The target is a toxin, with this sequence: MTYNSAVQATFIELPPFSRERENYLADDEYAVLQKALLANPEAGDLIKGAGGLRKLRFADKRRQKGKRGGLRVIYYYWVSVYPFWLFTLYDKDEMTDLSSDERKAFAKLLEREVTIRSQQ

Its site is a set of strands bordered by loops and short helical stretches. Here is the starting design, a 69-residue minibinder with three helices: MSQEEEIRPMLKPWKKALIKLLRENGFKVSDDASNDEVLALLKELAEKNPDDEDARITHFVAFRNLRYQ

A model of the two together, with the target as the first chain:
């Protein structure tokens, strides 16, 4: 399989994945990820209750010294025309260290938007 | 075909699965709940279950994909 057209037809990147991929994976590392998923689409563990999303542990050679599987790739495997939907990726420690400012900004936005939409 | 048009068919059934998760955990949420309402309830679910890594991941992924596309 060539990675140009066939990879784009096989993998759909959601915007959060595309943004984080640039930060964490060189093109050759991304090709390794894609090859691993093509070889075993169910390699990631199902996330309980998340609608079929899977979490794949993946090496982060750039940021993890002496650690394996520092990245987590969140994806959906859909047996259809576009079988792999890449939702996001993150460093394992990023989930532990999600900033309080991000949580506060999100909470403020959700509070306002939920209230406004409920009154409409 | 644009990427948004390719992404939209996946996000709709995924959002329905998230609503089902919330109902199974005792939340009252309608089938036509907004993305923001679903996100707020997923955050509450994660906060009520602080040892449940999957609930935290679900909120985190939903936050990135339903709000910050």
């Amino acid at each position: 399989m060539t990675y140009n057209s066939a990879v784009q037809a096989t993998f759909i990147e959601l915007p959060p994945f595309s943004r984080e991929r640039e930060n964490y994976l060189a093109d050759d590392e991304y090709a390794v990820l894609q090859k691993a998923l093509l070889a075993n689409p169910e390699a990631g563990d199902l996330i309980k209750g998340a609608g079929g999303l899977r979490k794949l542990r993946f090496a982060d050679k750039r940021r993890q010294k002496g650690k394996r599987g520092g990245l987590r790739v969140i994806y959906y495997y859909w047996v259809s025309v576009y079988p792999f939907w890449l939702f996001t990726l993150y460093d394992k420690d990023e989930m532990t260290d999600l900033s309080s400012d991000e949580r506060k900004a999100f909470a403020k936005l959700l509070e306002r938007e939920v209230t406004i939409r409920s009154q409409q | 075909m644009s990427q948004e048009e390719e992404i939209r068919p996946m996000l709709k059934p995924w959002k329905k699965a998230l609503i089902k998760l919330l109902r199974e955990n005792g939340f009252k949420v309608s089938d036509d709940a907004s993305n923001d309402e679903v996100l707020a309830l997923l955050k509450e679910l994660a906060e009520k279950n602080p040892d449940d890594e999957d609930a935290r991941i679900t909120h985190f992924v939903a936050f990135r994909n339903l709000r910050y596309q």

The binder's first and third helices lie against the target's L53, I74, W85 and F87 and its loop from I47 to G51, with charged target residues such as E20, K48 and K55 around the rim. All structures and changes in binding below are computed, not measured. Each mutant is built on the current lead, which at first is the starting design.

We begin in helix 2 with L39->Y and K43->D. L39 rests against the target's L110, and K43 grazes its A107. This variant is predicted to be a much weaker binder than the current lead, and it has no reliable bound position. A bulkier ring or the reversed charge could be responsible.

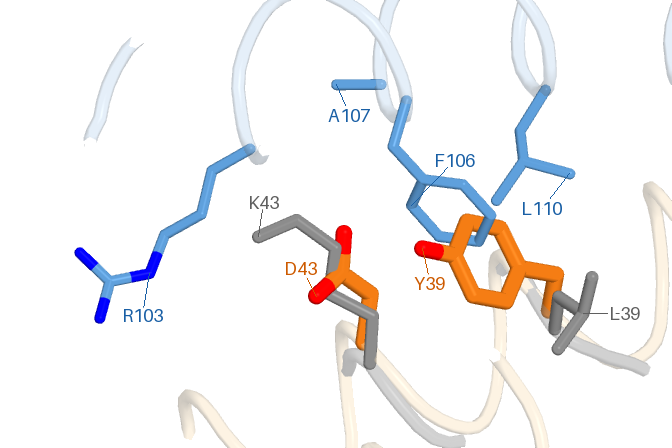
L39->Y and K43->D overlaid on the earlier pose near target F106, A107 and L110, with old side chains gray, new ones orange and target residues blue. The close-ups each come from a single predicted structure, whose polar contacts are dashed; the text counts only contacts that most of the models share.

Next come W14->F and R64->Q. In helix 1, W14 lies on target L53 and F87 and hydrogen-bonds to the backbone of A50. In helix 3, R64 forms salt bridges with target E20 and E94 and hydrogen bonds with T88 and the L89 backbone. The pair yields a binder expected to grip less firmly, and its placement is uncertain. Phenylalanine lacks the indole NH and glutamine lacks the charge, so either loss could matter.

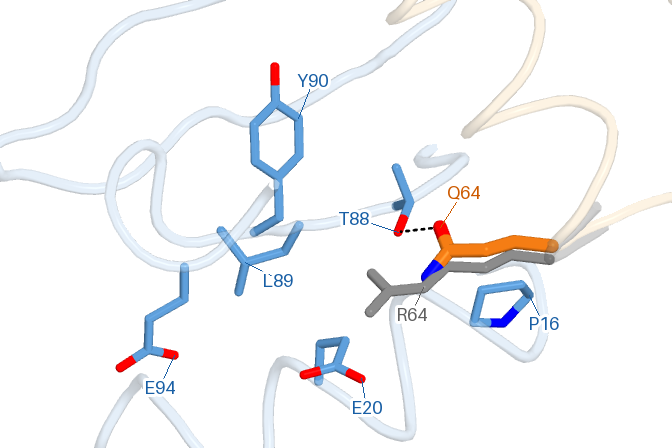
R64->Q with target E20, T88, L89 and E94.

R56->D changes a helix 3 residue that only brushes target M95. On its own, it appears to disfavor binding strongly in the prediction, leaving no dependable pose. So light a contact doesn't explain that. Possibly the aspartate repels the target's acidic residues near M95, or unsettles a helix that already carries E53 and D54.

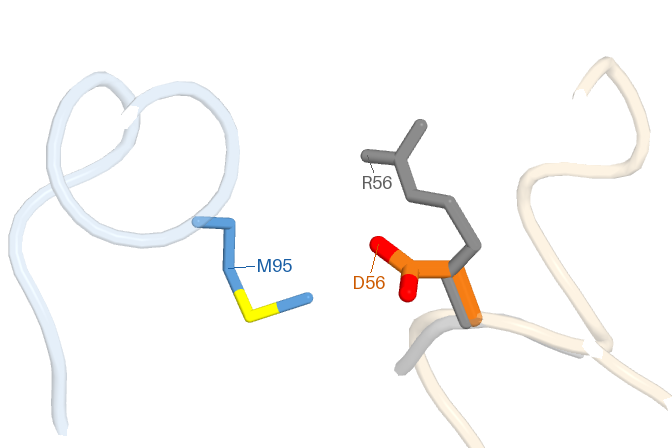
R56->D overlaid on the earlier pose beside target M95.

F63->T and N65->V both sit in helix 3. F63 touches target F106, while N65 contacts target L14, P16 and F87 and hydrogen-bonds to the F87 backbone. Predicted binding is about the same as the current lead's, so neither is kept. T63 has no steady partner and V65 retains only L14 and F87, but binder Y68 now reaches target P15 and R19, which may compensate.

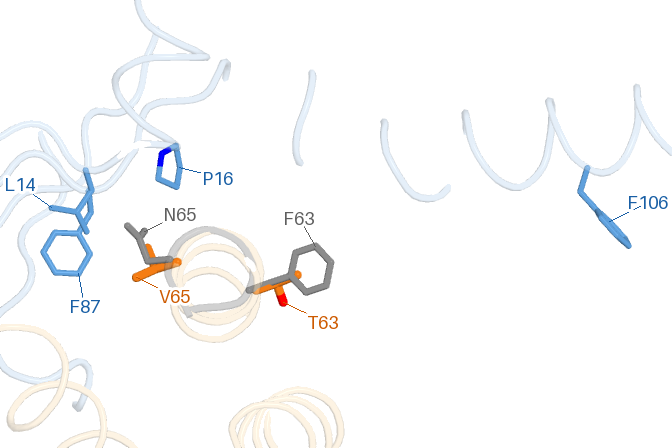
F63->T and N65->V with target L14, P16, F87 and F106.

E37->Q removes a charge from a helix 2 position with no consistent target contact. The modelled grip is about as firm as before, and the mutation is not kept. Q37 also stays clear of the target, which likely explains the indifference.

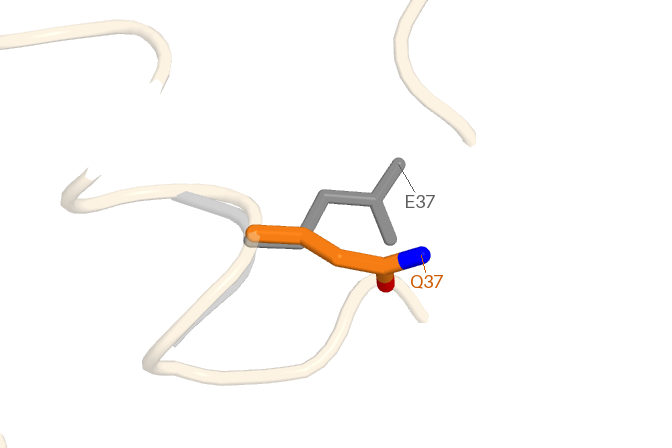
E37->Q in overlaid binders, with no target residue close enough to draw.

Next door, D36->E lengthens a side chain that skims target L110, E113, V114 and R117. It appears binding-neutral in the prediction and is set aside. E36 holds no steady contact, and binder R64 picks up a salt bridge to target E102 without evident benefit.

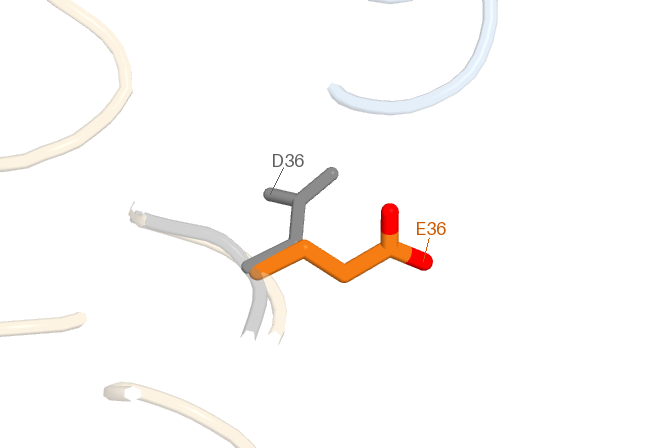
D36->E in overlaid binders, with no target residue in drawing range.

E6->K and L21->F lie toward opposite ends of helix 1. E6 lightly touches target I12, Y82 and W85, and L21 sits on target G49. This mutant is predicted to be a stronger binder and becomes the current lead. K6 still only grazes the target, F21 stays on G49, and binder V61 gains contact with target L53. A flat ring may suit the exposed backbone of a glycine, though the credit belongs to the pair.

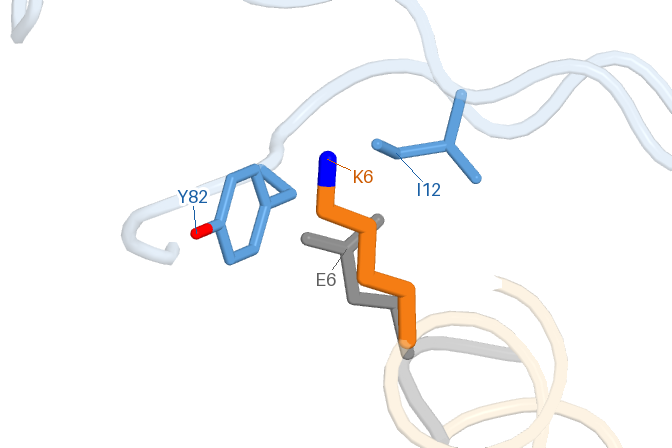
E6->K with target I12 and Y82.

F60->N replaces a helix 3 ring that lies against target Y90 and M95. It yields a binder with a far looser predicted grip. N60 keeps M95 and hydrogen-bonds to the backbone of target T96, but loses Y90, while binder R64 loses its bonds to target E20 and T88. The ring probably both covers a hydrophobic patch and helps hold R64 in position.

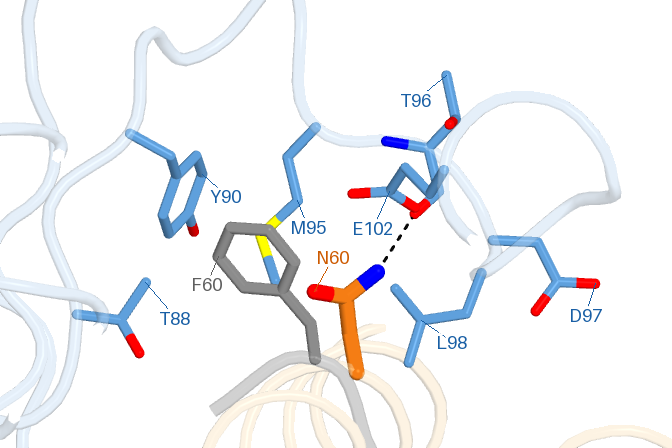
F60->N with target T88, Y90, M95 and T96.

M10->Q and W14->S alter neighboring turns of helix 1. M10 nestles among target Y76, W78, W85 and F87, and W14 covers target G51, L53 and F87 while bonding to A50. Together they appear to disfavor binding heavily in the model, which finds no convincing complex. Two polar side chains are presumably poor substitutes on such a greasy surface.

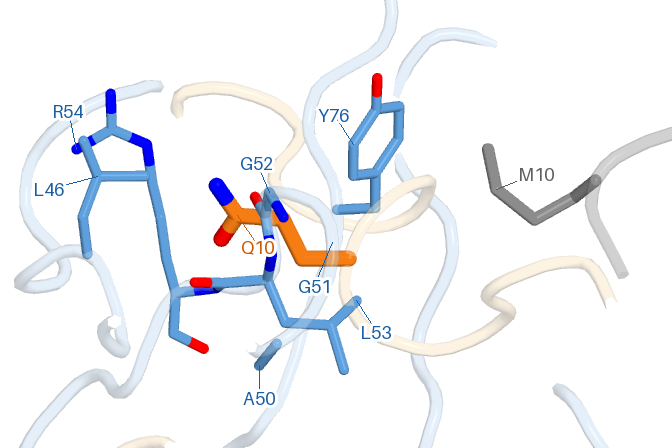
M10->Q overlaid on the earlier pose near target L53 and Y76.

Earlier in that helix are K6->S and I7->L. K6 brushes target I12 and W85, and I7 leans on target L14. This variant is predicted to bind more weakly than the current lead. S6 loses touch with the target, yet L7 adds target P15 and W85, and binder Q3 gains a hydrogen bond to the target's E13 backbone. The contacts don't explain the drop, and more of them need not mean a better fit.

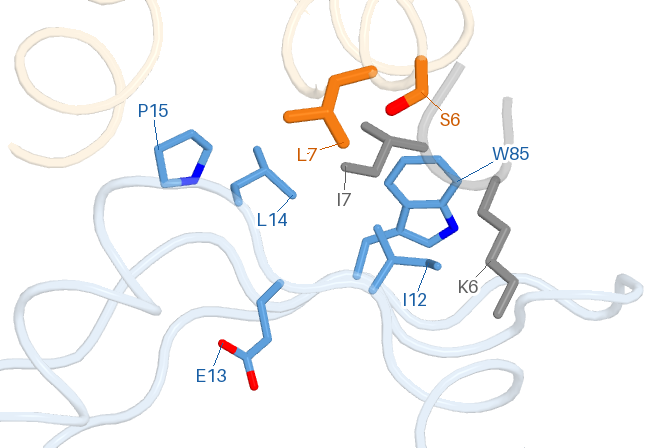
K6->S and I7->L with target I12, L14, P15 and W85.

F21->W enlarges the ring on target G49, and K43->L replaces a lysine that just reaches target F106. The expected grip is essentially unchanged, so neither is carried forward. W21 remains on G49 and L43 settles against F106. The added hydrophobic surface seems to buy little at these edges of the site.

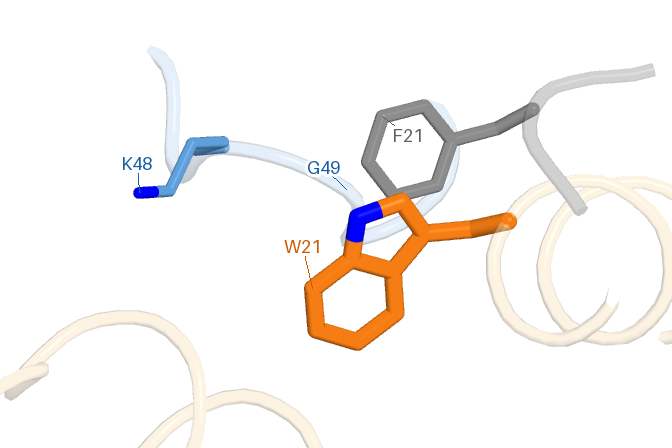
F21->W with target K48 and G49.

P9->E changes a helix 1 residue in glancing contact with target W78. On its own, it appears to favor binding strongly in the prediction, and this mutant becomes the current lead. E9 has no steady target contact, and binder M10 even loses target W78, so the gain may come from within the binder. Proline cannot donate a backbone hydrogen bond, and replacing it could steady the helix that presents M10 and W14.

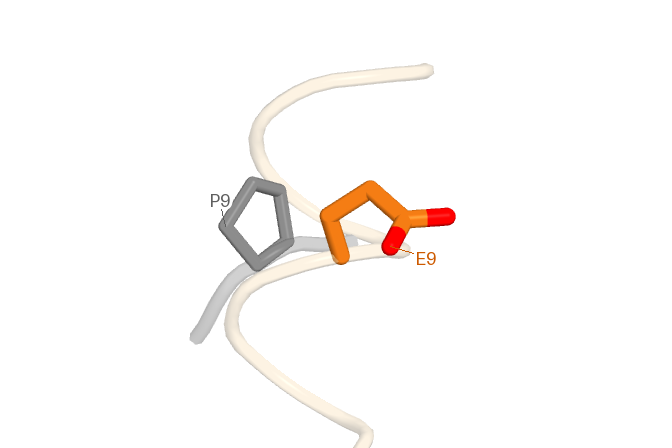
P9->E in overlaid binders, with no target residue near enough to show.

K6->E restores the original residue at a position that now touches target Y82 and W85 and hydrogen-bonds to Y82. The variant is about level with the current lead in predicted binding, and K6 stays. E6 keeps only its packing on Y82, so that hydrogen bond seems dispensable. This hints that F21 drove the earlier paired gain, although the background has since changed.

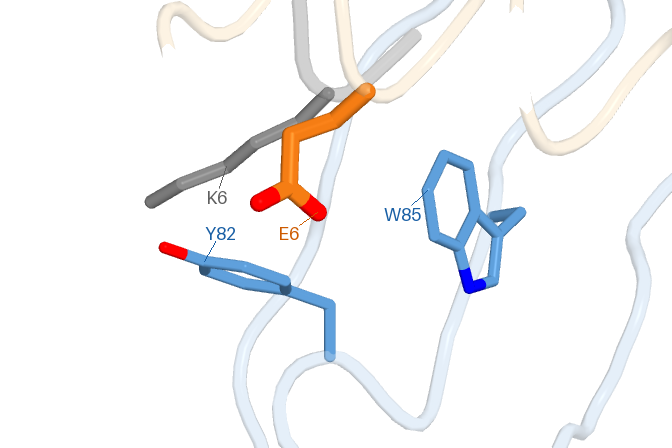
K6->E with target Y82 and W85.

F63->K and R67->V come near the end of helix 3, where F63 now grazes target F106 and R67 has no regular partner. They yield a binder computed to hold on less firmly. K63 touches F106 and forms a salt bridge with target E102, V67 makes no steady contact, and binder M10 trades target Y76 for L14. Valine's poor fit in helices may contribute, but the cause is unresolved.

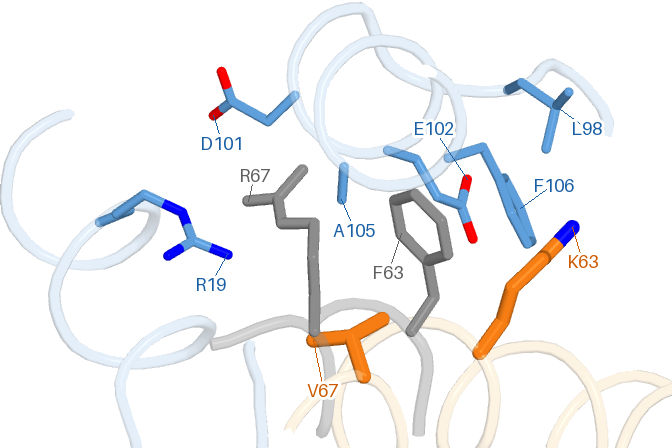
F63->K and R67->V with target E102 and F106.

W14->F returns, this time with L18->A. W14 bonds to the backbone of target A50, and L18, one turn along, rests on that same alanine. Together they appear to disfavor binding sharply in the prediction, with no trustworthy pose. Both mutations shrink the binder's hold on this loop, though their shares can't be separated.

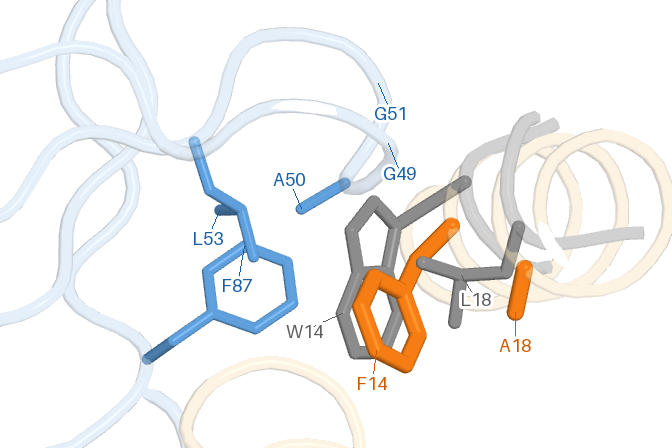
W14->F and L18->A with target A50, G51, L53 and F87.

I57->E and N65->Y are both in helix 3. I57 fits between target I47 and M95, and N65 lies on target P16 and F87, bonding to the latter's backbone. This variant is a much weaker binder in the model, which cannot place it with confidence. Burying a charge at position 57 is likely costly, and tyrosine may be too large where valine was tolerated.

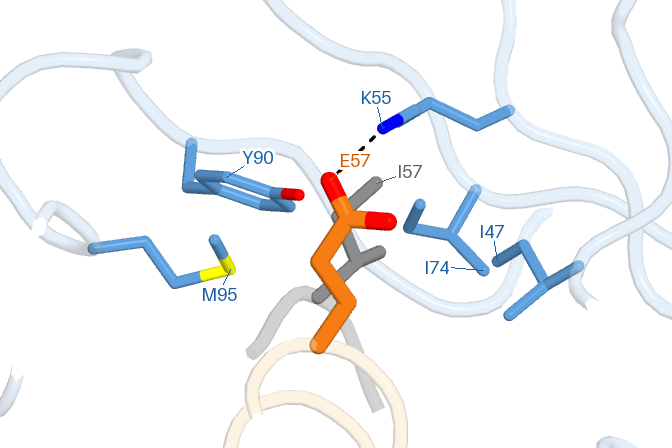
I57->E with target I47, K55 and M95.

R64->K keeps the positive charge of a residue that touches target P16, pairs with E20 and hydrogen-bonds to T88 and the L89 backbone. It yields a binder predicted to grip less firmly. K64 retains only the P16 contact. Charge alone seems insufficient here: arginine's broad guanidinium group can bond to several partners at once, which neither lysine nor the earlier glutamine is likely to match.

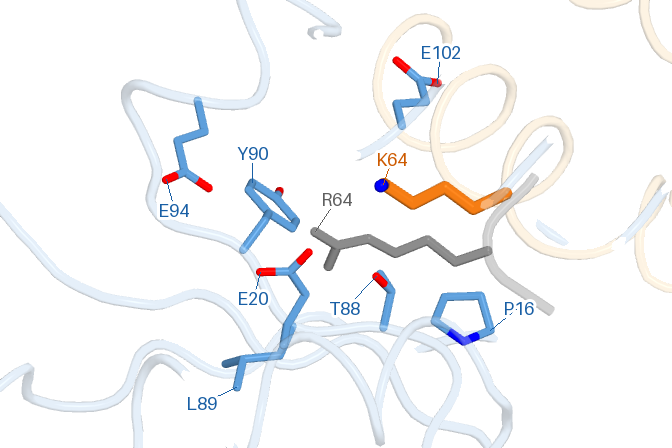
R64->K with target P16, E20, T88 and L89.

The best design overall carries E6->K, P9->E and L21->F. It is predicted to bind far better than the starting design, with a confidently modelled interface. Its sequence is: MSQEEKIREMLKPWKKALIKFLRENGFKVSDDASNDEVLALLKELAEKNPDDEDARITHFVAFRNLRYQ

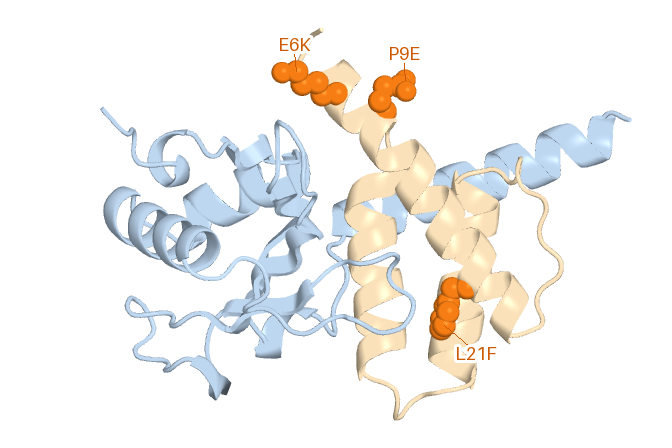
The final complex, with the target pale blue, the binder pale orange and the side chains changed from the start as orange spheres.

So what does this target want? The predictions favor a hydrophobic core, with binder M10, L11, W14 and V61 around target F87 and its neighbors, and I57 against target I47 and M95. On the target's loop, they favor a tryptophan at binder position 14 to bond with the A50 backbone, with L18 beside it and an aromatic residue at 21 over G49. Much of this rests on paired mutations or unchanged contacts. At the rim, binder D52 and E53 pair with target K48 and K55, though neither was varied.

Single mutations give firmer guidance. The predictions favor a large hydrophobic ring at binder position 60 against target Y90 and M95, arginine at 64 for target E20, T88 and L89, and glutamate over proline at 9. Binder positions 36 and 37 tolerate conservative swaps, and 6 takes either charge. The modelled results argue against small or polar residues in the hydrophobic core, aspartate at 56, and treating lysine as a stand-in for arginine at 64.